# Designing a minibinder against a bacterial HPr protein

How do you cover a patch of exposed hydrophobic side chains while accommodating the charged groups around it? That is the problem at this site on a bacterial HPr family phosphocarrier protein. Every statement about binding here rests on computation, and the structures, like the outcomes, are modelled rather than measured.

Target sequence: MPRARVTIQRGAGLHARPAAEFVKLANRFTASTKVRLNGRQADAKSILGILGLGANGGAEVELEVEGEDAEPALAALRDFLETPTE

Starting binder: NSLLSPAEQAALFRELAGQLFDDAAENLAEKDPGFDKEIAKENFEKGVNESEENAKDKAELLANSPELSERGREIMRKMKDEHPEIIKEMQQ

Modelled complex:
């Protein structure tokens, strides 16, 4: 089960617009992804869950991916979070 | 079946997204005590109010979310009956 600890390099974190992009990216894969922050977790395919995390730039999250395409899913989601945009 | 202006379409996307959000957030809050509905609502409304494209994207993501209830599906059915072009555009 692939896992990664990722520091969000996007200045805006996972609010509004970046959250929608992250969820859209996660939906491209059949694998399931959990995103963990400070004892909370969310389904990466749930826009509500992701918005409810309140993840800011600089936050460290854990991605846990399970499924047949888990490795490419983890790589894509990690790259998204680590790509600085502000 | 009427043609909508861009402003009318945007308003319908915002209304749909808001209705779907309220339904799905209530359902998730009942299931997951760790879910912070107030944070989610604040972040949701900020994005929706910034762009009509964000409202459309949010409505689509909510319509396909794991938290969508039977009421949420009824909301989608009503919108499809009244404004099928809005639903068709969402699903491209």
């Amino acid at each position: 089960m692939p896992r990664a600890r990722v520091t969000i390099q996007r200045g805006a974190g996972l609010h509004a617009r970046p959250a929608a992009e992250f969820v859209k990216l996660a939906n491209r894969f059949t694998a399931s992804t959990k995103v963990r922050l400070n004892g909370r977790q969310a389904d990466a395919k749930s826009i509500l869950g992701i918005l409810g995390l309140g993840a800011n730039g600089g936050a460290e999250v854990e991605l846990e991916v399970e499924g047949e395409d888990a490795e490419p899913a983890l790589a894509a989601l990690r790259d998204f979070l680590e790509t600085p945009t502000e | 079946n009427s043609l909508l202006s861009p402003a009318e379409q945007a308003a319908l996307f915002r209304e749909l997204a808001g209705q779907l959000f309220d339904d799905a957030a209530e359902n998730l809050a009942e299931k997951d005590p760790g879910f912070d509905k107030e944070i989610a609502k604040e972040n949701f409304e900020k994005g929706v109010n910034e762009s009509e494209e964000n409202a459309k994207d949010k409505a689509e993501l909510l319509a396909n979310s794991p938290e969508l209830s039977e009421r949420g599906r009824e909301i989608m059915r009503k919108m499809k009956d009244e404004h099928p072009e809005i639903i068709k555009e969402m699903q491209q």

The target's Ile47, Leu48 and Leu51 form the nonpolar middle of the site, with Arg17, Lys24 and Arg40 supplying positive charge nearby. All mutations are in the binder, and each candidate is compared with the baseline, the best design up to that point.

## The loops and the helical faces

The first candidate has asparagine in place of Asp32 and leucine in place of Glu67, and predicted affinity falls. In the baseline, these loop residues respectively graze target Gln41 and hydrogen-bond to target Ser46. The candidate has no reliable docked structure, and the two effects cannot be separated.

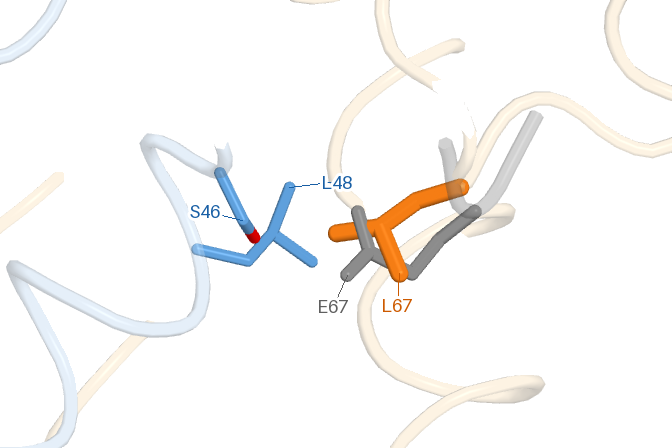
Leucine (orange) in place of Glu67 (gray), overlaid on the baseline pose, with target Ser46 and Leu48 in blue. The close-ups each come from a single predicted structure, whose polar contacts are dashed; the text goes by what most predictions agree on, which may be fewer bonds.

Proline in place of Ala25, together with isoleucine in place of Leu61, gives a predicted loss. Ala25 only brushes target Leu48, whereas Leu61 rests against target Ala20, Val23, Lys24 and Ile47. No dependable pose emerges. Proline could disrupt helix 1, or β-branched isoleucine could fit poorly in helix 3.

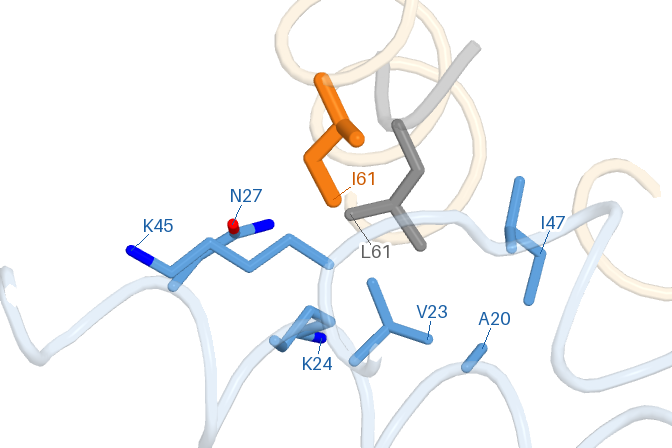
Isoleucine in place of Leu61, overlaid on the baseline pose, with target Ala20, Val23, Lys24 and Ile47.

With arginine in place of Asn43, the predicted effect is positive, and this becomes the baseline. Both helix 2 side chains lie against target Leu51 and hydrogen-bond to its backbone. Elsewhere, binder Leu28 reaches target Leu48 while binder Ala24, Ile39 and Ala40 lose contacts, so the reason for the gain is unclear.

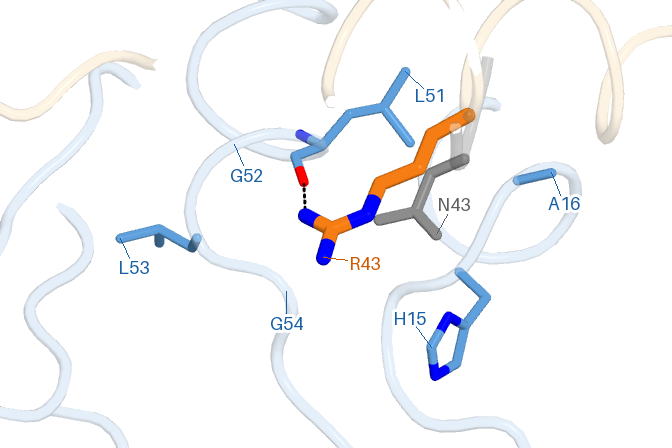
Arginine in place of Asn43, with target His15, Leu51 and Gly52.

Tryptophan in place of Leu28 is predicted to destabilize the complex severely. The leucine on helix 1 touches target Leu48, while the candidate cannot be docked with confidence. The indole may be too large for this space.

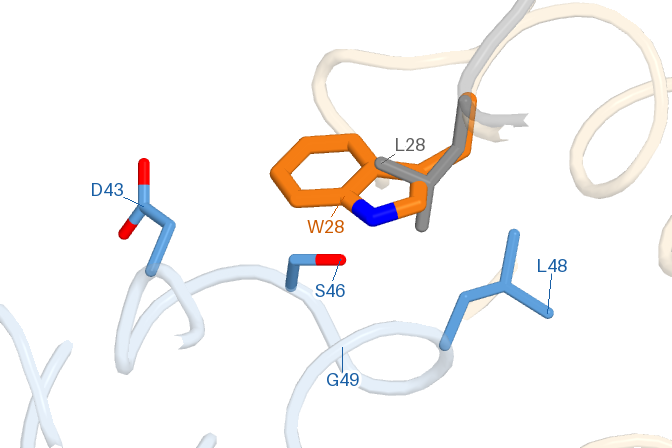
Tryptophan in place of Leu28, with target Ser46, Leu48 and Gly49.

Proline in place of Asn49 leaves predicted affinity about level, so the baseline stays. Either residue merely skims target Arg17, suggesting that this spot on helix 2 contributes little.

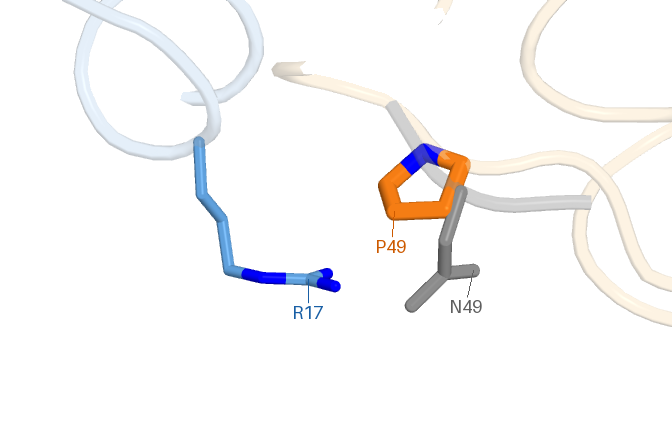
Proline in place of Asn49, with target Arg17.

Arginine in place of Phe35 brings a large predicted loss. The loop's phenyl ring covers target Leu48, and no reliable pose is found with arginine. A charged group is probably a poor substitute against a leucine.

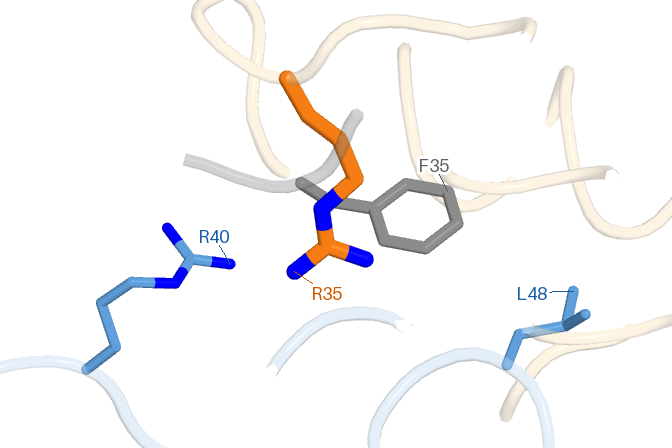
Arginine in place of Phe35, overlaid on the baseline pose, with target Arg40 and Leu48.

Predicted affinity falls sharply with methionine in place of Ser65 and glutamine in place of Pro66. Ser65 sits at the fringe of target Lys45 and Ser46, while Pro66 presses on both and on target Asp43. The candidate's placement is uncertain. Added bulk or the loss of proline's rigidity could be responsible.

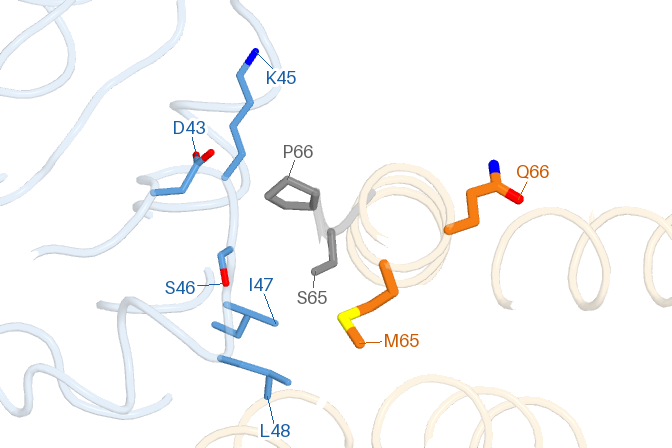
Methionine in place of Ser65 and glutamine in place of Pro66, overlaid on the baseline pose, with target Asp43, Lys45 and Ser46.

For arginine in place of Glu67, the predicted effect is strongly negative. Glutamate hydrogen-bonds to target Ser46, whereas arginine yields no trustworthy complex. The loop may not accommodate a longer, positive side chain here.

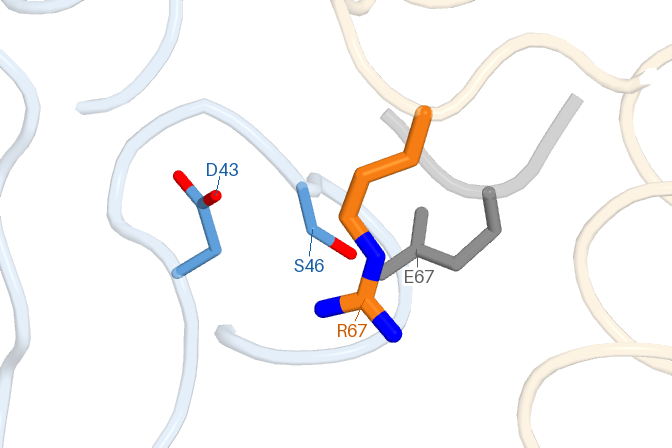
Arginine in place of Glu67, overlaid on the baseline pose, with target Asp43 and Ser46.

Threonine in place of Phe35 causes a steep predicted loss, again without a dependable pose. Since a small neutral residue fares as poorly as arginine, the likely common cause is removing the ring from target Leu48.

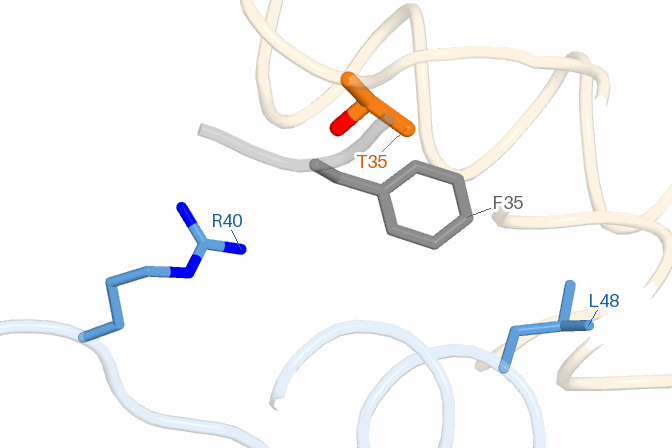
Threonine in place of Phe35, overlaid on the baseline pose, with target Arg40 and Leu48.

## Helix 3 and the target surface around Ala20

Tyrosine in place of Lys58 produces a large predicted gain and is carried forward. The lysine has no consistent partner in the baseline. Tyrosine lies against target Ala16, Ala20 and Leu51 and hydrogen-bonds to the Ala16 backbone. Small alanines plausibly leave room for a ring that buries nonpolar surface while satisfying its hydroxyl. The gain comes even though binder Arg43 loses its hydrogen bond to target Leu51.

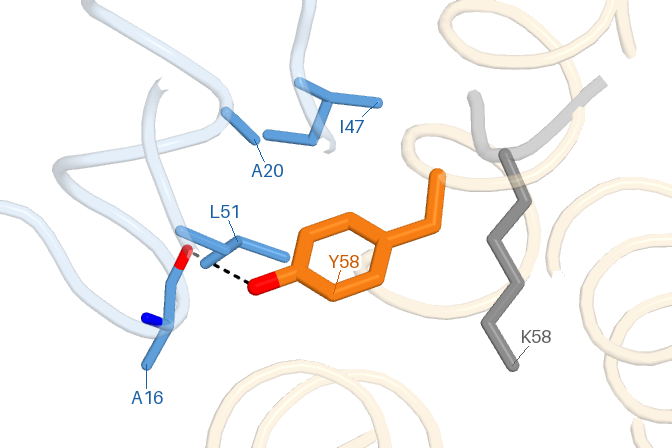
Tyrosine in place of Lys58, with target Ala16, Ala20, Ile47 and Leu51.

Aspartate in place of Glu53, combined with lysine in place of Leu61, makes predicted affinity fall a long way. The shorter acid gives up glutamate's salt bridge to target Arg17. Lysine keeps target Ala20 and Ile47 but loses Val23 and Lys24, and the salt bridge from binder Asp57 to that Lys24 disappears too. Either lost reach or misplaced positive charge could account for this.

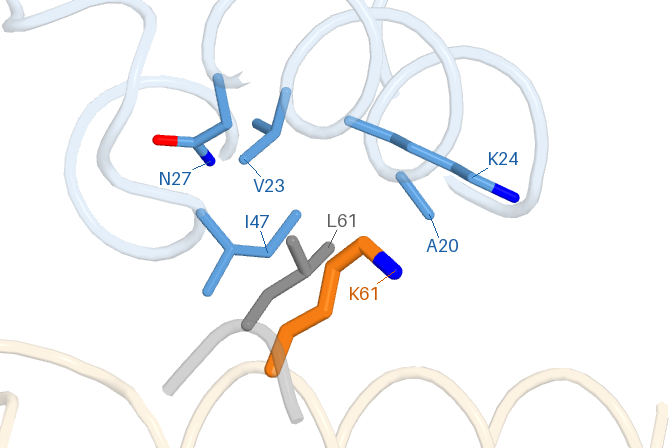
Lysine in place of Leu61, with target Ala20, Val23, Lys24 and Ile47.

## Around target Leu48 and Leu51, and the rim

Phenylalanine in place of Ala40 and arginine in place of Pro66 are together predicted to destabilize the complex greatly. Position 40 on helix 2 shifts from target Leu51 to Leu48 and Gly52, while position 66 trades contact with target Ser46 for a salt bridge to target Asp43. Binder Ile39, Arg43 and Leu62 lose packing, so the new ion pair may come at the cost of overall fit.

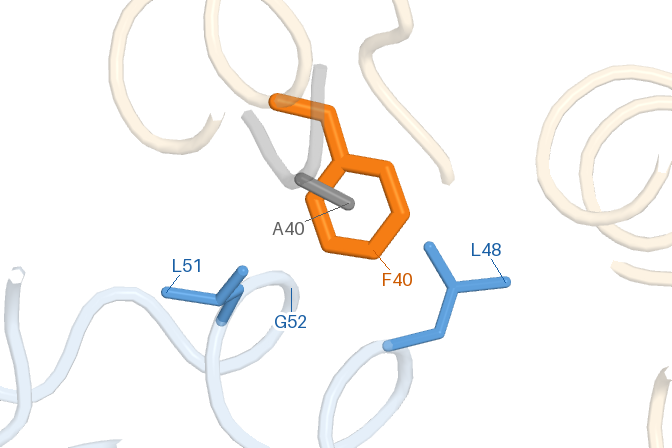
Phenylalanine in place of Ala40, with target Leu48, Leu51 and Gly52.

Aspartate in place of Asn49 is predicted to be roughly neutral and is not kept. Neither residue holds a contact with the target, consistent with the tolerance of proline here.

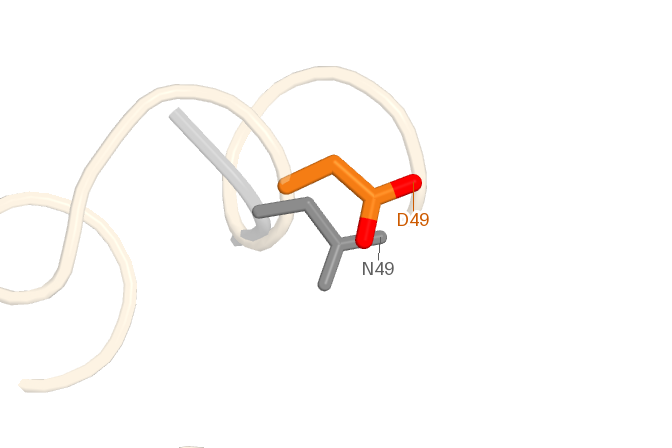
Aspartate in place of Asn49, with no target residue close enough to draw.

The predicted effect of proline in place of Ala40 is negative. Proline keeps alanine's contact with target Leu51 and adds Leu48 and Gly52, but binder Ala24 and Leu62 come away from that Leu48. Its constrained backbone may shift helix 2 and unsettle the surrounding packing.

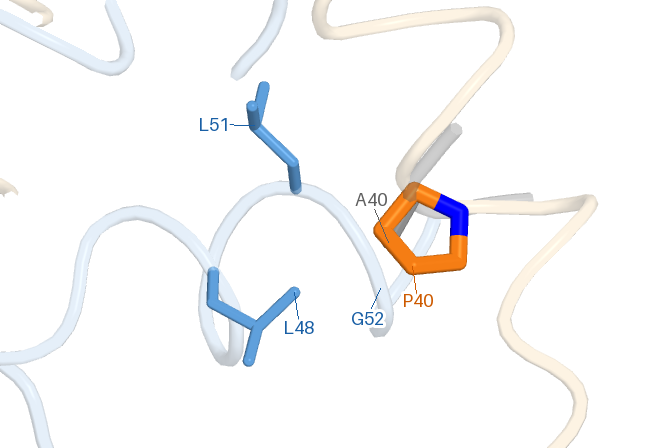
Proline in place of Ala40, with target Leu48, Leu51 and Gly52.

With tryptophan in place of Ala24, predicted affinity falls steeply. Both residues touch target Leu48, but binder Ile39, Ala40 and Pro66 now lose their contacts. The large ring on helix 1 may act as a wedge.

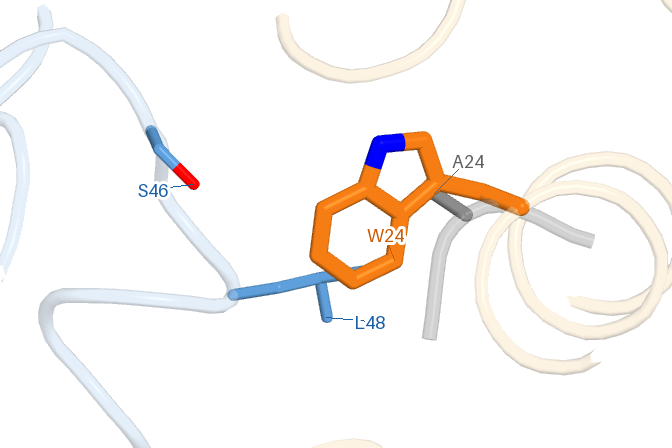
Tryptophan in place of Ala24, with target Ser46 and Leu48.

Alanine in place of Val48 makes little predicted difference, and the baseline stands. This helix 2 position has no lasting target contact with either side chain.

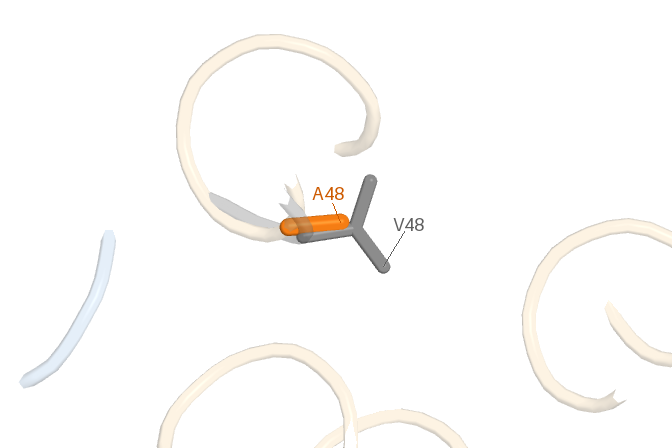
Alanine in place of Val48, with no target residue near enough to show.

Glycine in place of Glu67 leaves predicted affinity essentially unchanged and is not adopted. The hydrogen bond to target Ser46 vanishes, so it appears dispensable. The earlier loss with arginine therefore probably reflects added bulk or charge.

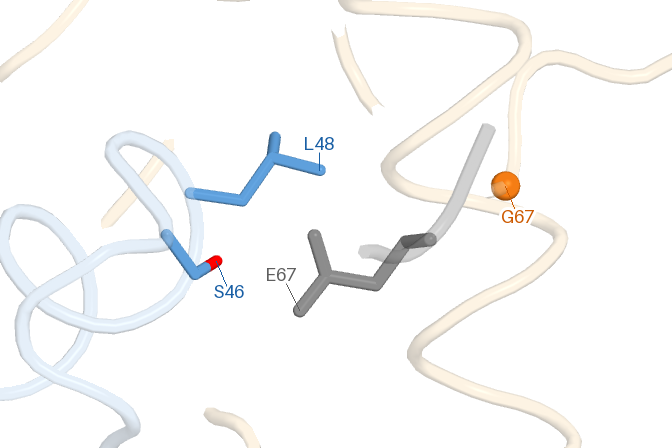
Glycine in place of Glu67, with target Ser46 and Leu48.

Methionine in place of Ile39, paired with histidine in place of Leu61, results in a predicted loss. Methionine keeps target Gly52 and extends to Gly54. Histidine retains leucine's partners and hydrogen-bonds to the backbone of target Ala20, but binder Asp57 loses its salt bridge to target Lys24. A polar ring may suit this mostly nonpolar spot poorly, though neither mutation is tested alone.

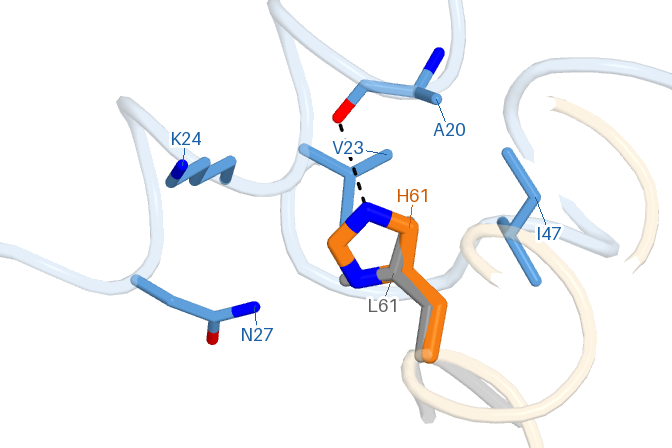
Histidine in place of Leu61, with target Ala20, Val23, Lys24 and Ile47.

Tryptophan in place of Phe21, along with valine in place of Ala40, raises predicted affinity, and both are kept. Position 21 on helix 1 still meets target Leu48, and position 40 still meets target Leu51. Meanwhile, binder Asp32 forms a salt bridge with target Arg40, and the backbone of binder Gly34 hydrogen-bonds to it. Somewhat larger side chains may reseat that loop, but the credit belongs to the pair.

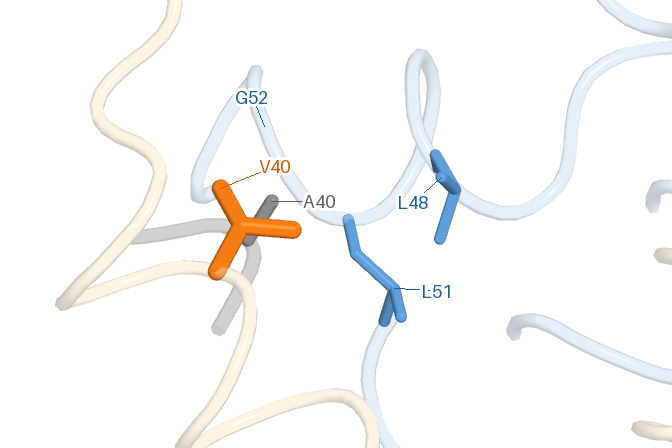
Valine in place of Ala40, with target Leu48, Leu51 and Gly52.

## The whole interface

The best design carries Trp21, Val40, Arg43 and Tyr58. It has a confidently modelled interface and a large predicted gain over the start.

Final binder: NSLLSPAEQAALFRELAGQLWDDAAENLAEKDPGFDKEIVKERFEKGVNESEENAKDYAELLANSPELSERGREIMRKMKDEHPEIIKEMQQ

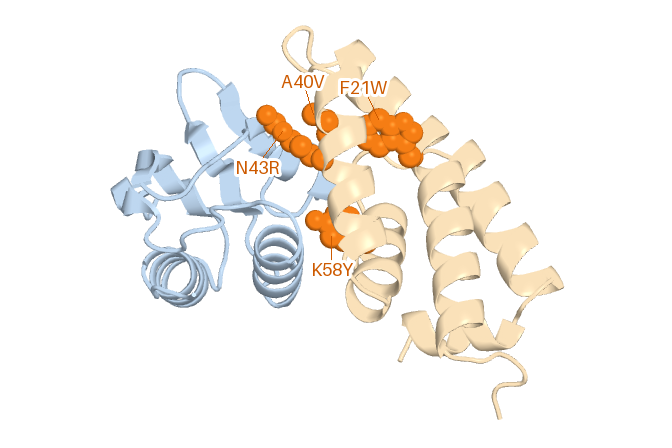
The final complex, with the target in pale blue, the binder in pale orange and the mutated side chains as orange spheres.

The predictions favor a closely fitted hydrophobic cover for the target's Ile47, Leu48 and Leu51, supplied by binder Trp21, Leu28, Phe35, Val40, Phe44, Leu61 and Leu62. The best-supported choices are an aromatic ring at position 35 and tyrosine at 58, where it reaches the backbone of target Ala16. Arginine is preferred to asparagine at 43, and in the final model it hydrogen-bonds to the backbone of target Leu51. Around the edge, binder Asp32, Glu53 and Asp57 provide acids for target Arg40, Arg17 and Lys24.

The models disfavor tryptophan at binder positions 24 and 28, proline at 40 and arginine at 67. Leu61 and Pro66 are safest left alone, although the evidence comes only from paired mutations. Binder positions 48 and 49 tolerate the changes tried but offer no predicted gain.